Side-chain replacements in a minibinder against an IrrE N-terminal-like protein

The target is the IrrE N-terminal-like domain-containing protein from Nocardiaceae.

Target sequence: MAKSSKWHPWRYIRDHHPHLRVHFVDPAEGSAGHVTRRGIEIDKTCNQAERRSTLTHELTHYERGPVPDHPYFGPREERVVERLTARQLIELDHLVDALLWTRGRVNDDTAEELWVDLEVLETRIQHLTPRERDYVEREITRRQP

Starting minibinder sequence: MITVAEILEKYFRKIGDDRYVLVADEPIRAALRVLRQLRRIELATELSPESTRQYNAIMAALDRRFPQ

Folding the sequences together gives this model.
């Protein structure tokens, strides 16, 4: 019985980056998380869903090699990380399940079902490949009587 | 681990005191590689005064090459 087939950034760090520390810190201006010399820092006011999303985001930066805060290159990298993070947080079959539950609606209820905020959900949908979009549409049609 | 001085030597040409220009066939790709290497160094070690000067010179060169 595998209830934990969902993405678990805490488990992933334990298994693949055992020396990477995660700290919960006072809110930083304009950001819920950072990669630092101490490891990953996460805004301590984040709820559990936000912690999962933020940790996944910072882990994605960490694995890619973070870029200094540069006015041209910083935003470029952030857009890539946001896309990759949304893909990691929302597995394709879970997206299908959530859309079936909400009868195809993409709203706060759909996002809540997936344990993400609406912005993450919208990013995932916006960047579906043609193959992924076709799969989602076929599965929704097949599973709806 | 590559040093800041080695990054300067590999990717830049000196044109004056603390003044450099990026030399690359694909400037955006090279700049991104440089920036990732600088961040890796910064996260791994404390920069000496000399390395800090070199780091700042690299950032100034990239700012001149890629203005906002």
């Amino acid at each position: 019985m595998a209830k934990s087939s969902k993405w678990h950034p805490w488990r992933y760090i334990r298994d693949h980056h055992p020396h990477l520390r995660v700290h919960f810190v006072d809110p930083a201006e304009g950001s819920a998380g950072h990669v630092t010399r101490r490891g990953i820092e996460i805004d301590k006011t984040c709820n559990q869903a936000e912690r999962r999303s933020t940790l996944t985001h910072e882990l994605t930066h960490y694995e890619r090699g973070p870029v200094p805060d540069h006015p041209y290159f910083g935003p470029r990298e952030e857009r890539v990380v946001e896309r990759l993070t949304a893909r990691q947080l929302i597995e394709l079959d879970h997206l299908v399940d959530a859309l079936l539950w909400t009868r195809g609606r993409v709203n706060d209820d759909t996002a809540e079902e997936l344990w993400v905020d609406l912005e993450v959900l919208e990013t995932r949908i916006q960047h579906l490949t043609p193959r992924e979009r076709d799969y989602v549409e076929r599965e929704i049609t097949r599973r709806q009587p | 681990m590559i040093t800041v001085a080695e990054i300067l030597e590999k990717y830049f040409r000196k044109i004056g005191d603390d003044r450099y220009v990026l030399v690359a066939d694909e400037p955006i790709r090279a700049a991104l590689r440089v920036l990732r290497q600088l961040r890796r160094i910064e996260l791994a070690t404390e920069l000496s005064p000399e390395s800090t000067r070199q780091y700042n010179a690299i950032m100034a060169a990239l700012d001149r090459r890629f203005p906002q």

Every structure here is a prediction, and every effect on binding is computed from those models rather than measured.

1. Does Arg39→Tyr, in the binder's second helix, make it a weaker binder of the target? Prediction: Yes, much weaker. Arg39 hydrogen-bonds to the backbone of target Val35 and lies along Pro66, Val67 and Pro68 in a target loop. With tyrosine, the binder has no reliable placement, so its new contacts are unknown. A stiff ring may be a poor substitute for arginine's long, flexible, charged side chain.

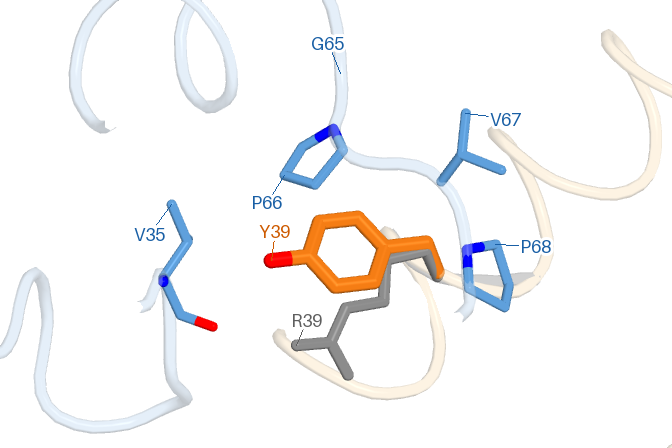
Arg39→Tyr laid onto the earlier design's pose, with the old side chain gray, the new one orange, and target Val35, Gly65, Pro66, Val67 and Pro68 blue. The close-ups each come from a single predicted structure, whose polar contacts are dashed; a bond that most other predictions lack is treated as absent in the text.

2. What's the binding outcome of Phe66→Val, in the loop at the binder's C-terminal end? Prediction: A large reduction. Phe66 rests against Tyr72 and Phe73, aromatic neighbours on a target helix. The valine variant yields no trustworthy complex, plausibly because a short, branched side chain cannot reach across those rings. The starting design remains the running best.

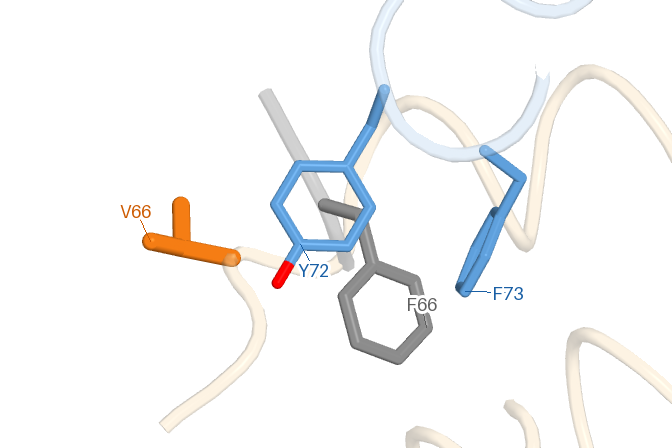
Phe66→Val laid onto the earlier design's pose, beside target Tyr72 and Phe73.

3. What's the effect of Glu46→Thr, in a binder loop, on binding to the target? Prediction: Strongly negative. Glu46 only grazes target Arg37, yet with threonine the binder's position becomes uncertain. So faint a contact does not explain the loss, though attraction to the arginine or the shape of the loop could matter.

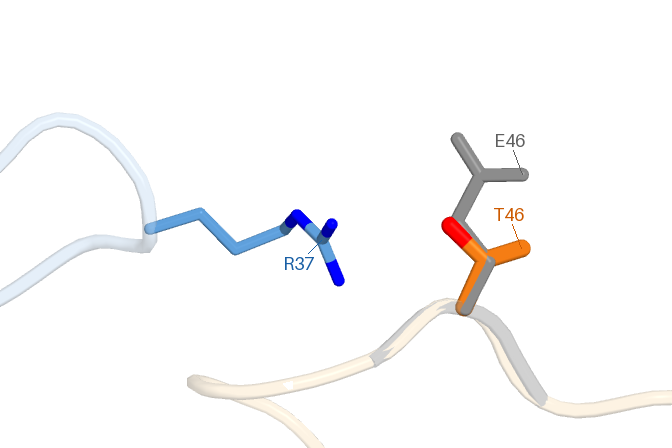
Glu46→Thr laid onto the earlier design's pose, with target Arg37.

4. What does Ile28→Glu, in the binder's second helix, do to the strength of the complex? Prediction: Strengthens it greatly. Isoleucine makes only glancing contact with target Tyr72, Phe73 and Arg76. Glutamate both leans against Tyr72 and hydrogen-bonds to it. A carboxylate probably suits this spot, near a tyrosine hydroxyl and a positive arginine, better than a hydrocarbon does. This variant becomes the running best.

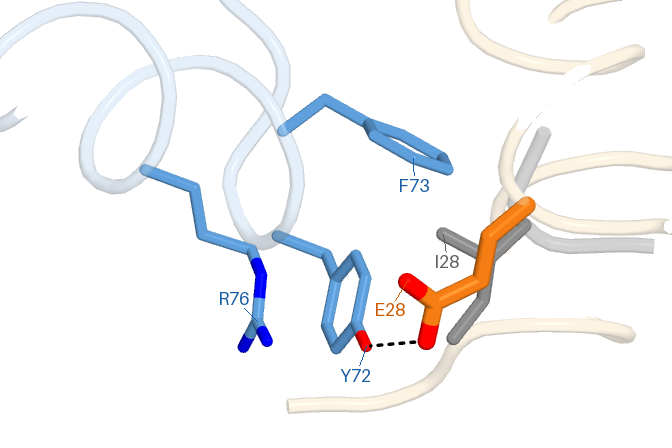
Ile28→Glu with target Tyr72, Phe73 and Arg76.

5. How does the Leu35→Trp variant compare with the running best in affinity for the target? Prediction: It falls far short. Leu35, on the binder's second helix, nestles among target Val67, Pro68, His70 and Phe73. The tryptophan variant cannot be placed with confidence. Although it is also hydrophobic, its double ring is probably too bulky for the space leucine fills.

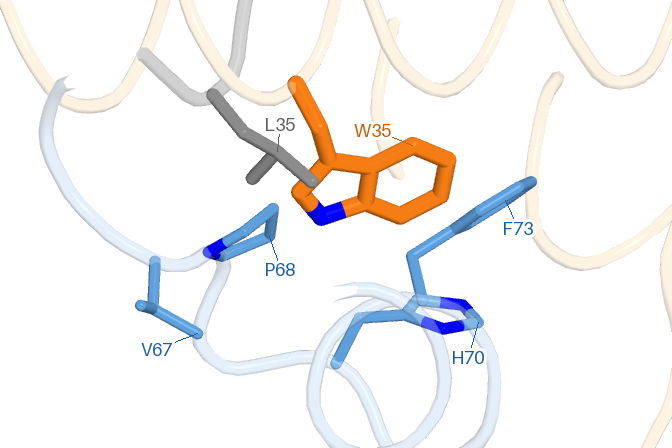
Leu35→Trp with target Val67, Pro68, His70 and Phe73.

6. Does Arg39→Tyr weaken the binder now that Glu28 is in place? Prediction: Yes, by a wide margin. Here the new contacts can be read: tyrosine keeps a hydrogen bond to the backbone of target Val35 and stays against Pro66 and Pro68, but loses Val67. That hydrogen bond alone is apparently insufficient, which suggests that arginine's charge or shape also counts.

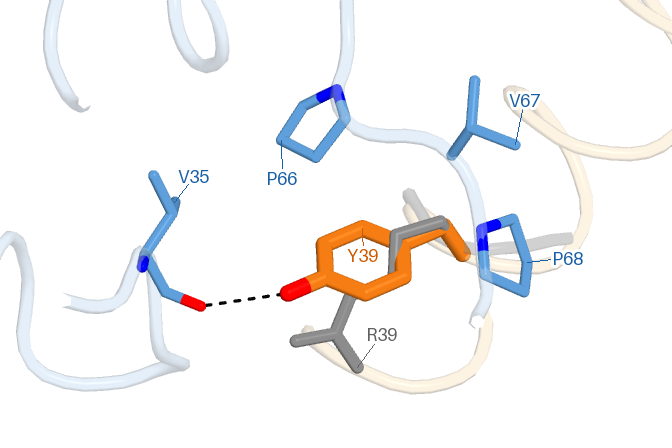
Arg39→Tyr with target Val35, Pro66, Val67 and Pro68.

7. What's the binding outcome of Leu62→Gly, in the binder's third helix? Prediction: A large reduction. Leucine and glycine alike just brush target His70, so direct contacts do not account for the result. Glycine tends to destabilize helices and has no side chain to bury, so the cost may lie in the binder's own fold.

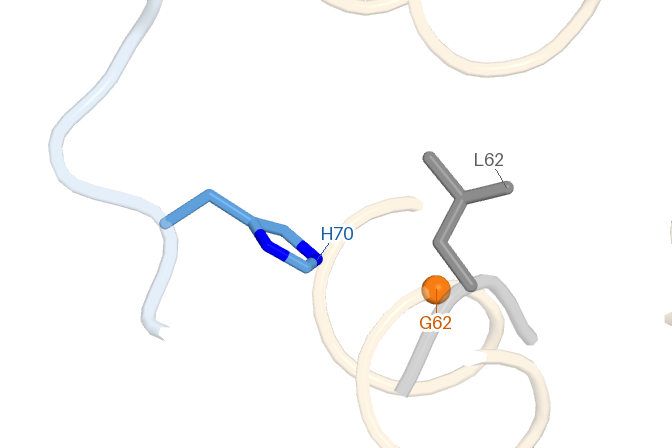
Leu62→Gly with target His70.

8. What's the effect of the binder replacement Leu35→Met? Prediction: Negative. Methionine meets the same target residues as leucine, namely Val67, Pro68, His70 and Phe73, and the computed penalty is milder than with tryptophan. Branched leucine may fill the space more snugly than a flexible, unbranched chain, and it stays in the running best.

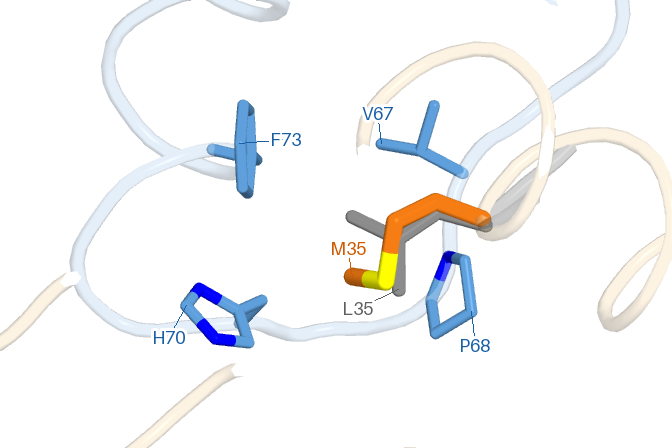
Leu35→Met with target Val67, Pro68, His70 and Phe73.

9. What does Asp63→Arg, in the binder's third helix, do to the strength of the complex? Prediction: Strengthens it. Aspartate hydrogen-bonds to target His70, whereas arginine bonds to the backbone of target Asp69 and lies against Pro71. Elsewhere, binder Met59 gains contact with target Pro68 and the backbone of binder Leu62 hydrogen-bonds to target His70, while binder Arg39 loses contact with target Val67. Removing a negative charge near Asp69 may help the helix settle against this target loop. Arg63 joins Glu28 in the running best.

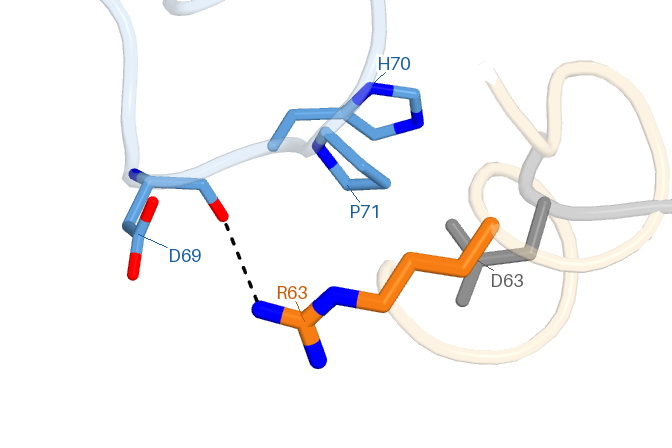
Asp63→Arg with target Asp69, His70 and Pro71.

10. How does a binder with Arg39→Asn compare with the running best in affinity? Prediction: It falls far short. Asparagine still touches target Pro66 and Pro68, but the hydrogen bond to the Val35 backbone is gone, and binder Arg36 loses contact with target Val67. Asparagine is probably too short to span the gap, and like tyrosine it lacks arginine's charge.

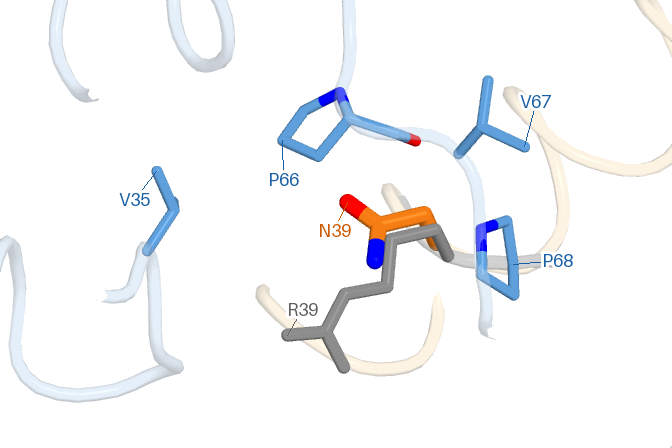
Arg39→Asn with target Val35, Pro66, Val67 and Pro68.

11. Does Arg63→Val make this a weaker binder of the target? Prediction: No, binding is essentially unchanged. Valine keeps the contact with target Pro71 but gives up the hydrogen bond to the Asp69 backbone, and binder Arg36 no longer rests on target Gly65. The earlier gain at this position may therefore owe more to covering Pro71 or removing aspartate than to arginine's hydrogen bond. The running best keeps Arg63.

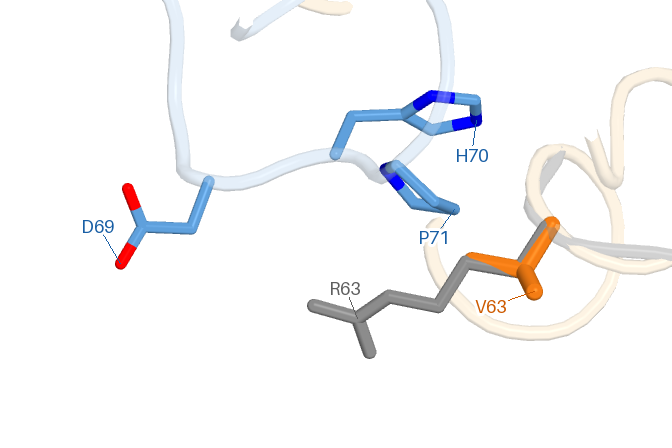
Arg63→Val with target Asp69, His70 and Pro71.

12. What's the binding outcome of Thr45→Val, in a binder loop? Prediction: No meaningful shift. In the running best, Thr45 only skims target Arg37. Valine, similar in shape but without the hydroxyl, hydrogen-bonds to Arg37 through its backbone. That bond brings no evident modelled benefit, and the replacement is not carried forward.

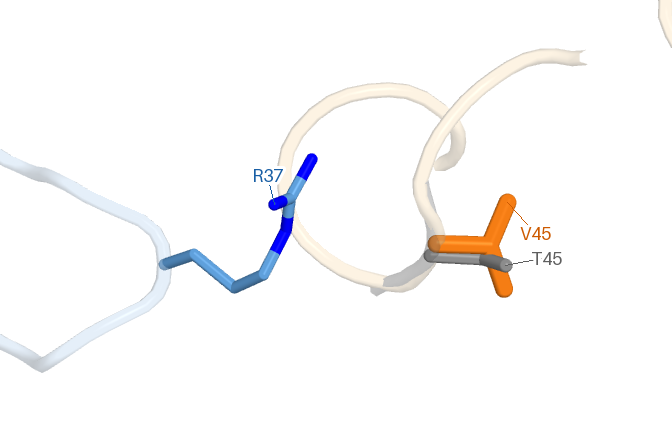
Thr45→Val with target Arg37.

13. What's the effect of the binder replacement Phe66→Leu on binding? Prediction: Strongly negative. Leucine loses phenylalanine's contacts with target Tyr72 and Phe73 and is left with a faint touch on His70. Binder Glu28 picks up contact with target Phe73, without making up the difference. Taken with the valine variant, this suggests that the site needs a broad aromatic face and that hydrophobicity alone is not enough.

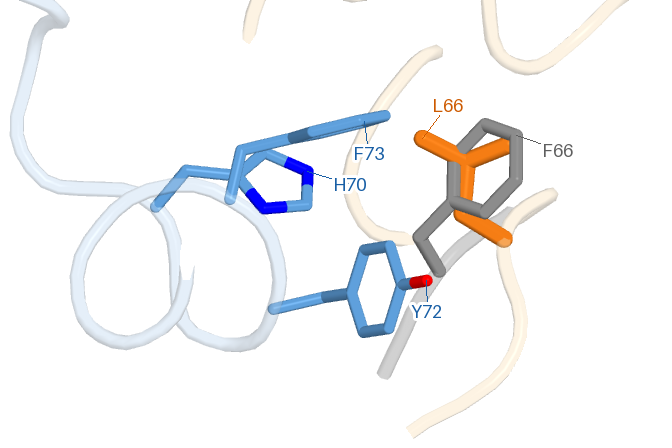
Phe66→Leu with target His70, Tyr72 and Phe73.

14. What does Gln68→Arg, at the binder's C-terminus, do to the strength of the complex? Prediction: Nothing notable. Glutamine scarcely reaches target Tyr72, and arginine only grazes Pro71 and Tyr72, while binder Arg36 loses contact with target Val67. A chain end so loosely engaged probably contributes little with either side chain. Gln68 stays.

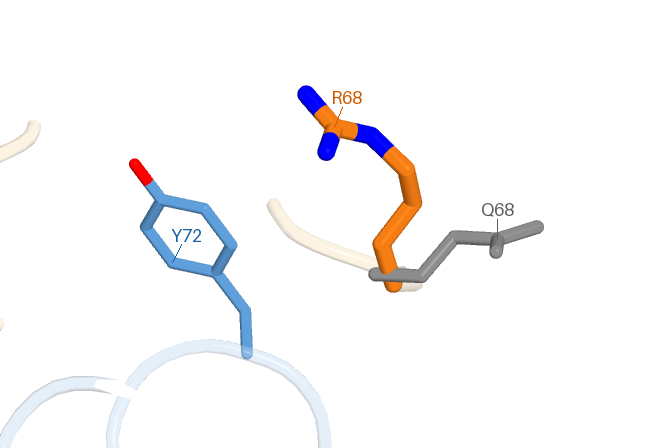
Gln68→Arg with target Tyr72.

15. How does a binder with Leu35→Ser compare with the running best in affinity? Prediction: It falls far short. Leucine fills the space between target Val67, Pro68, His70 and Phe73, and with serine no dependable binding arrangement emerges. A small polar side chain presumably leaves this largely nonpolar patch uncovered. Together with tryptophan and methionine, it points to a site that is particular about size, shape and polarity.

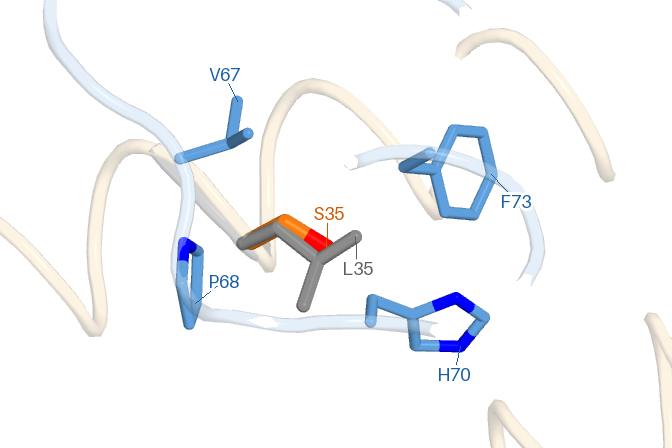
Leu35→Ser with target Val67, Pro68, His70 and Phe73.

16. Does Thr45→Ser weaken the binder's hold on the target? Prediction: No, binding is about the same. Serine keeps the hydroxyl and drops a methyl group, and like threonine it makes only marginal contact with target Arg37. Since valine is tolerated too, neither group seems important by itself. The running best retains Thr45.

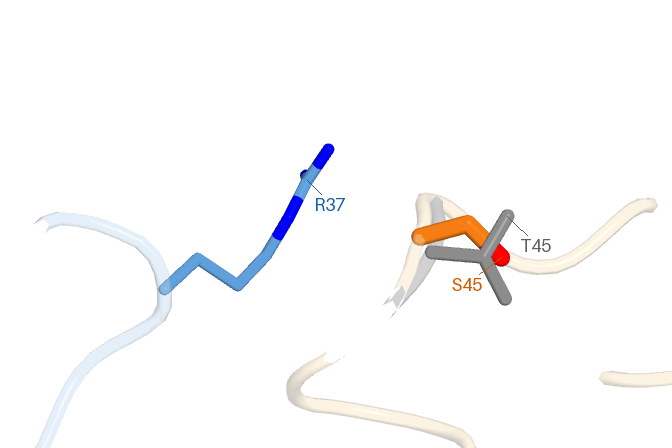
Thr45→Ser with target Arg37.

17. What's the binding outcome of Leu32→Met, in the binder's second helix? Prediction: No meaningful shift. Leucine sits against target Phe73, and methionine extends to Val67 and Glu77 as well. Binder Glu28 gains contact with target Phe73 and binder Arg39 with target Val67, while binder Arg36 no longer rests on target Gly65. The wider contact may be offset by the cost of holding a flexible chain still. Leu32 stays.

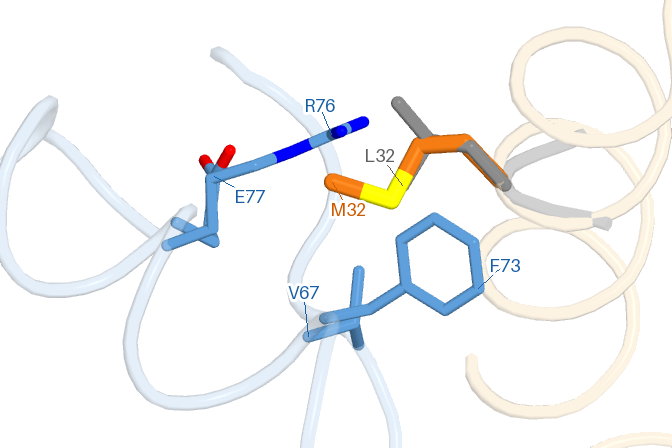
Leu32→Met with target Val67, Phe73, Arg76 and Glu77.

The best design overall is variant 9, which carries Ile28→Glu and Asp63→Arg. It is predicted to bind far better than the starting design, and its interface is modelled with confidence.

Final sequence: MITVAEILEKYFRKIGDDRYVLVADEPERAALRVLRQLRRIELATELSPESTRQYNAIMAALRRRFPQ

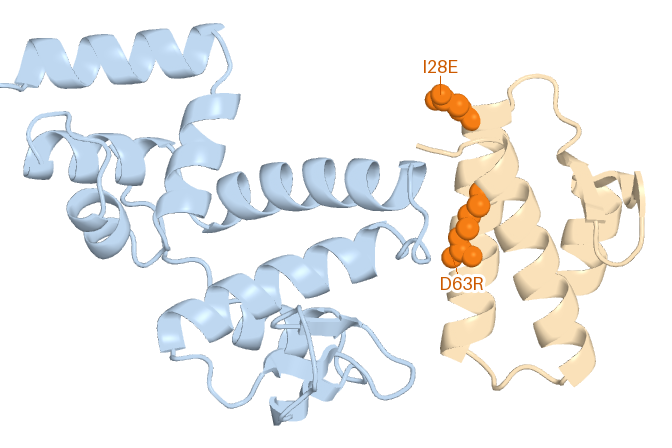
The whole final complex, with the target pale blue, the binder pale orange, and the replaced side chains Glu28 and Arg63 as orange spheres.

The predictions favor a binder that covers the target's loop and helix from Pro66 to Phe73 with well-fitted nonpolar side chains. That means leucine at binder position 35 and an aromatic ring at 66, with binder Ala31 and Leu32 also against target Phe73, and binder Met59 against target Pro68 and His70.

Around this patch, the models favor specific polar partners. Binder Glu28 hydrogen-bonds to target Tyr72 and, in the final complex, forms a salt bridge with target Arg76. Binder Arg39 reaches the backbone of target Val35. Binder Arg36 pairs with target Glu77 and bonds to the backbone of Arg64 and Gly65, though no variant tests it. At binder position 63, arginine or valine against target Pro71 is preferred to aspartate.

The predictions argue against tryptophan, serine or even methionine at binder position 35, smaller aliphatic side chains at 66, and tyrosine or asparagine at 39. They also disfavor glycine at 62 and threonine at 46, so light contact with the target does not make a residue safe to replace. Binder positions 32, 45 and 68 accept the replacements tried with little computed effect.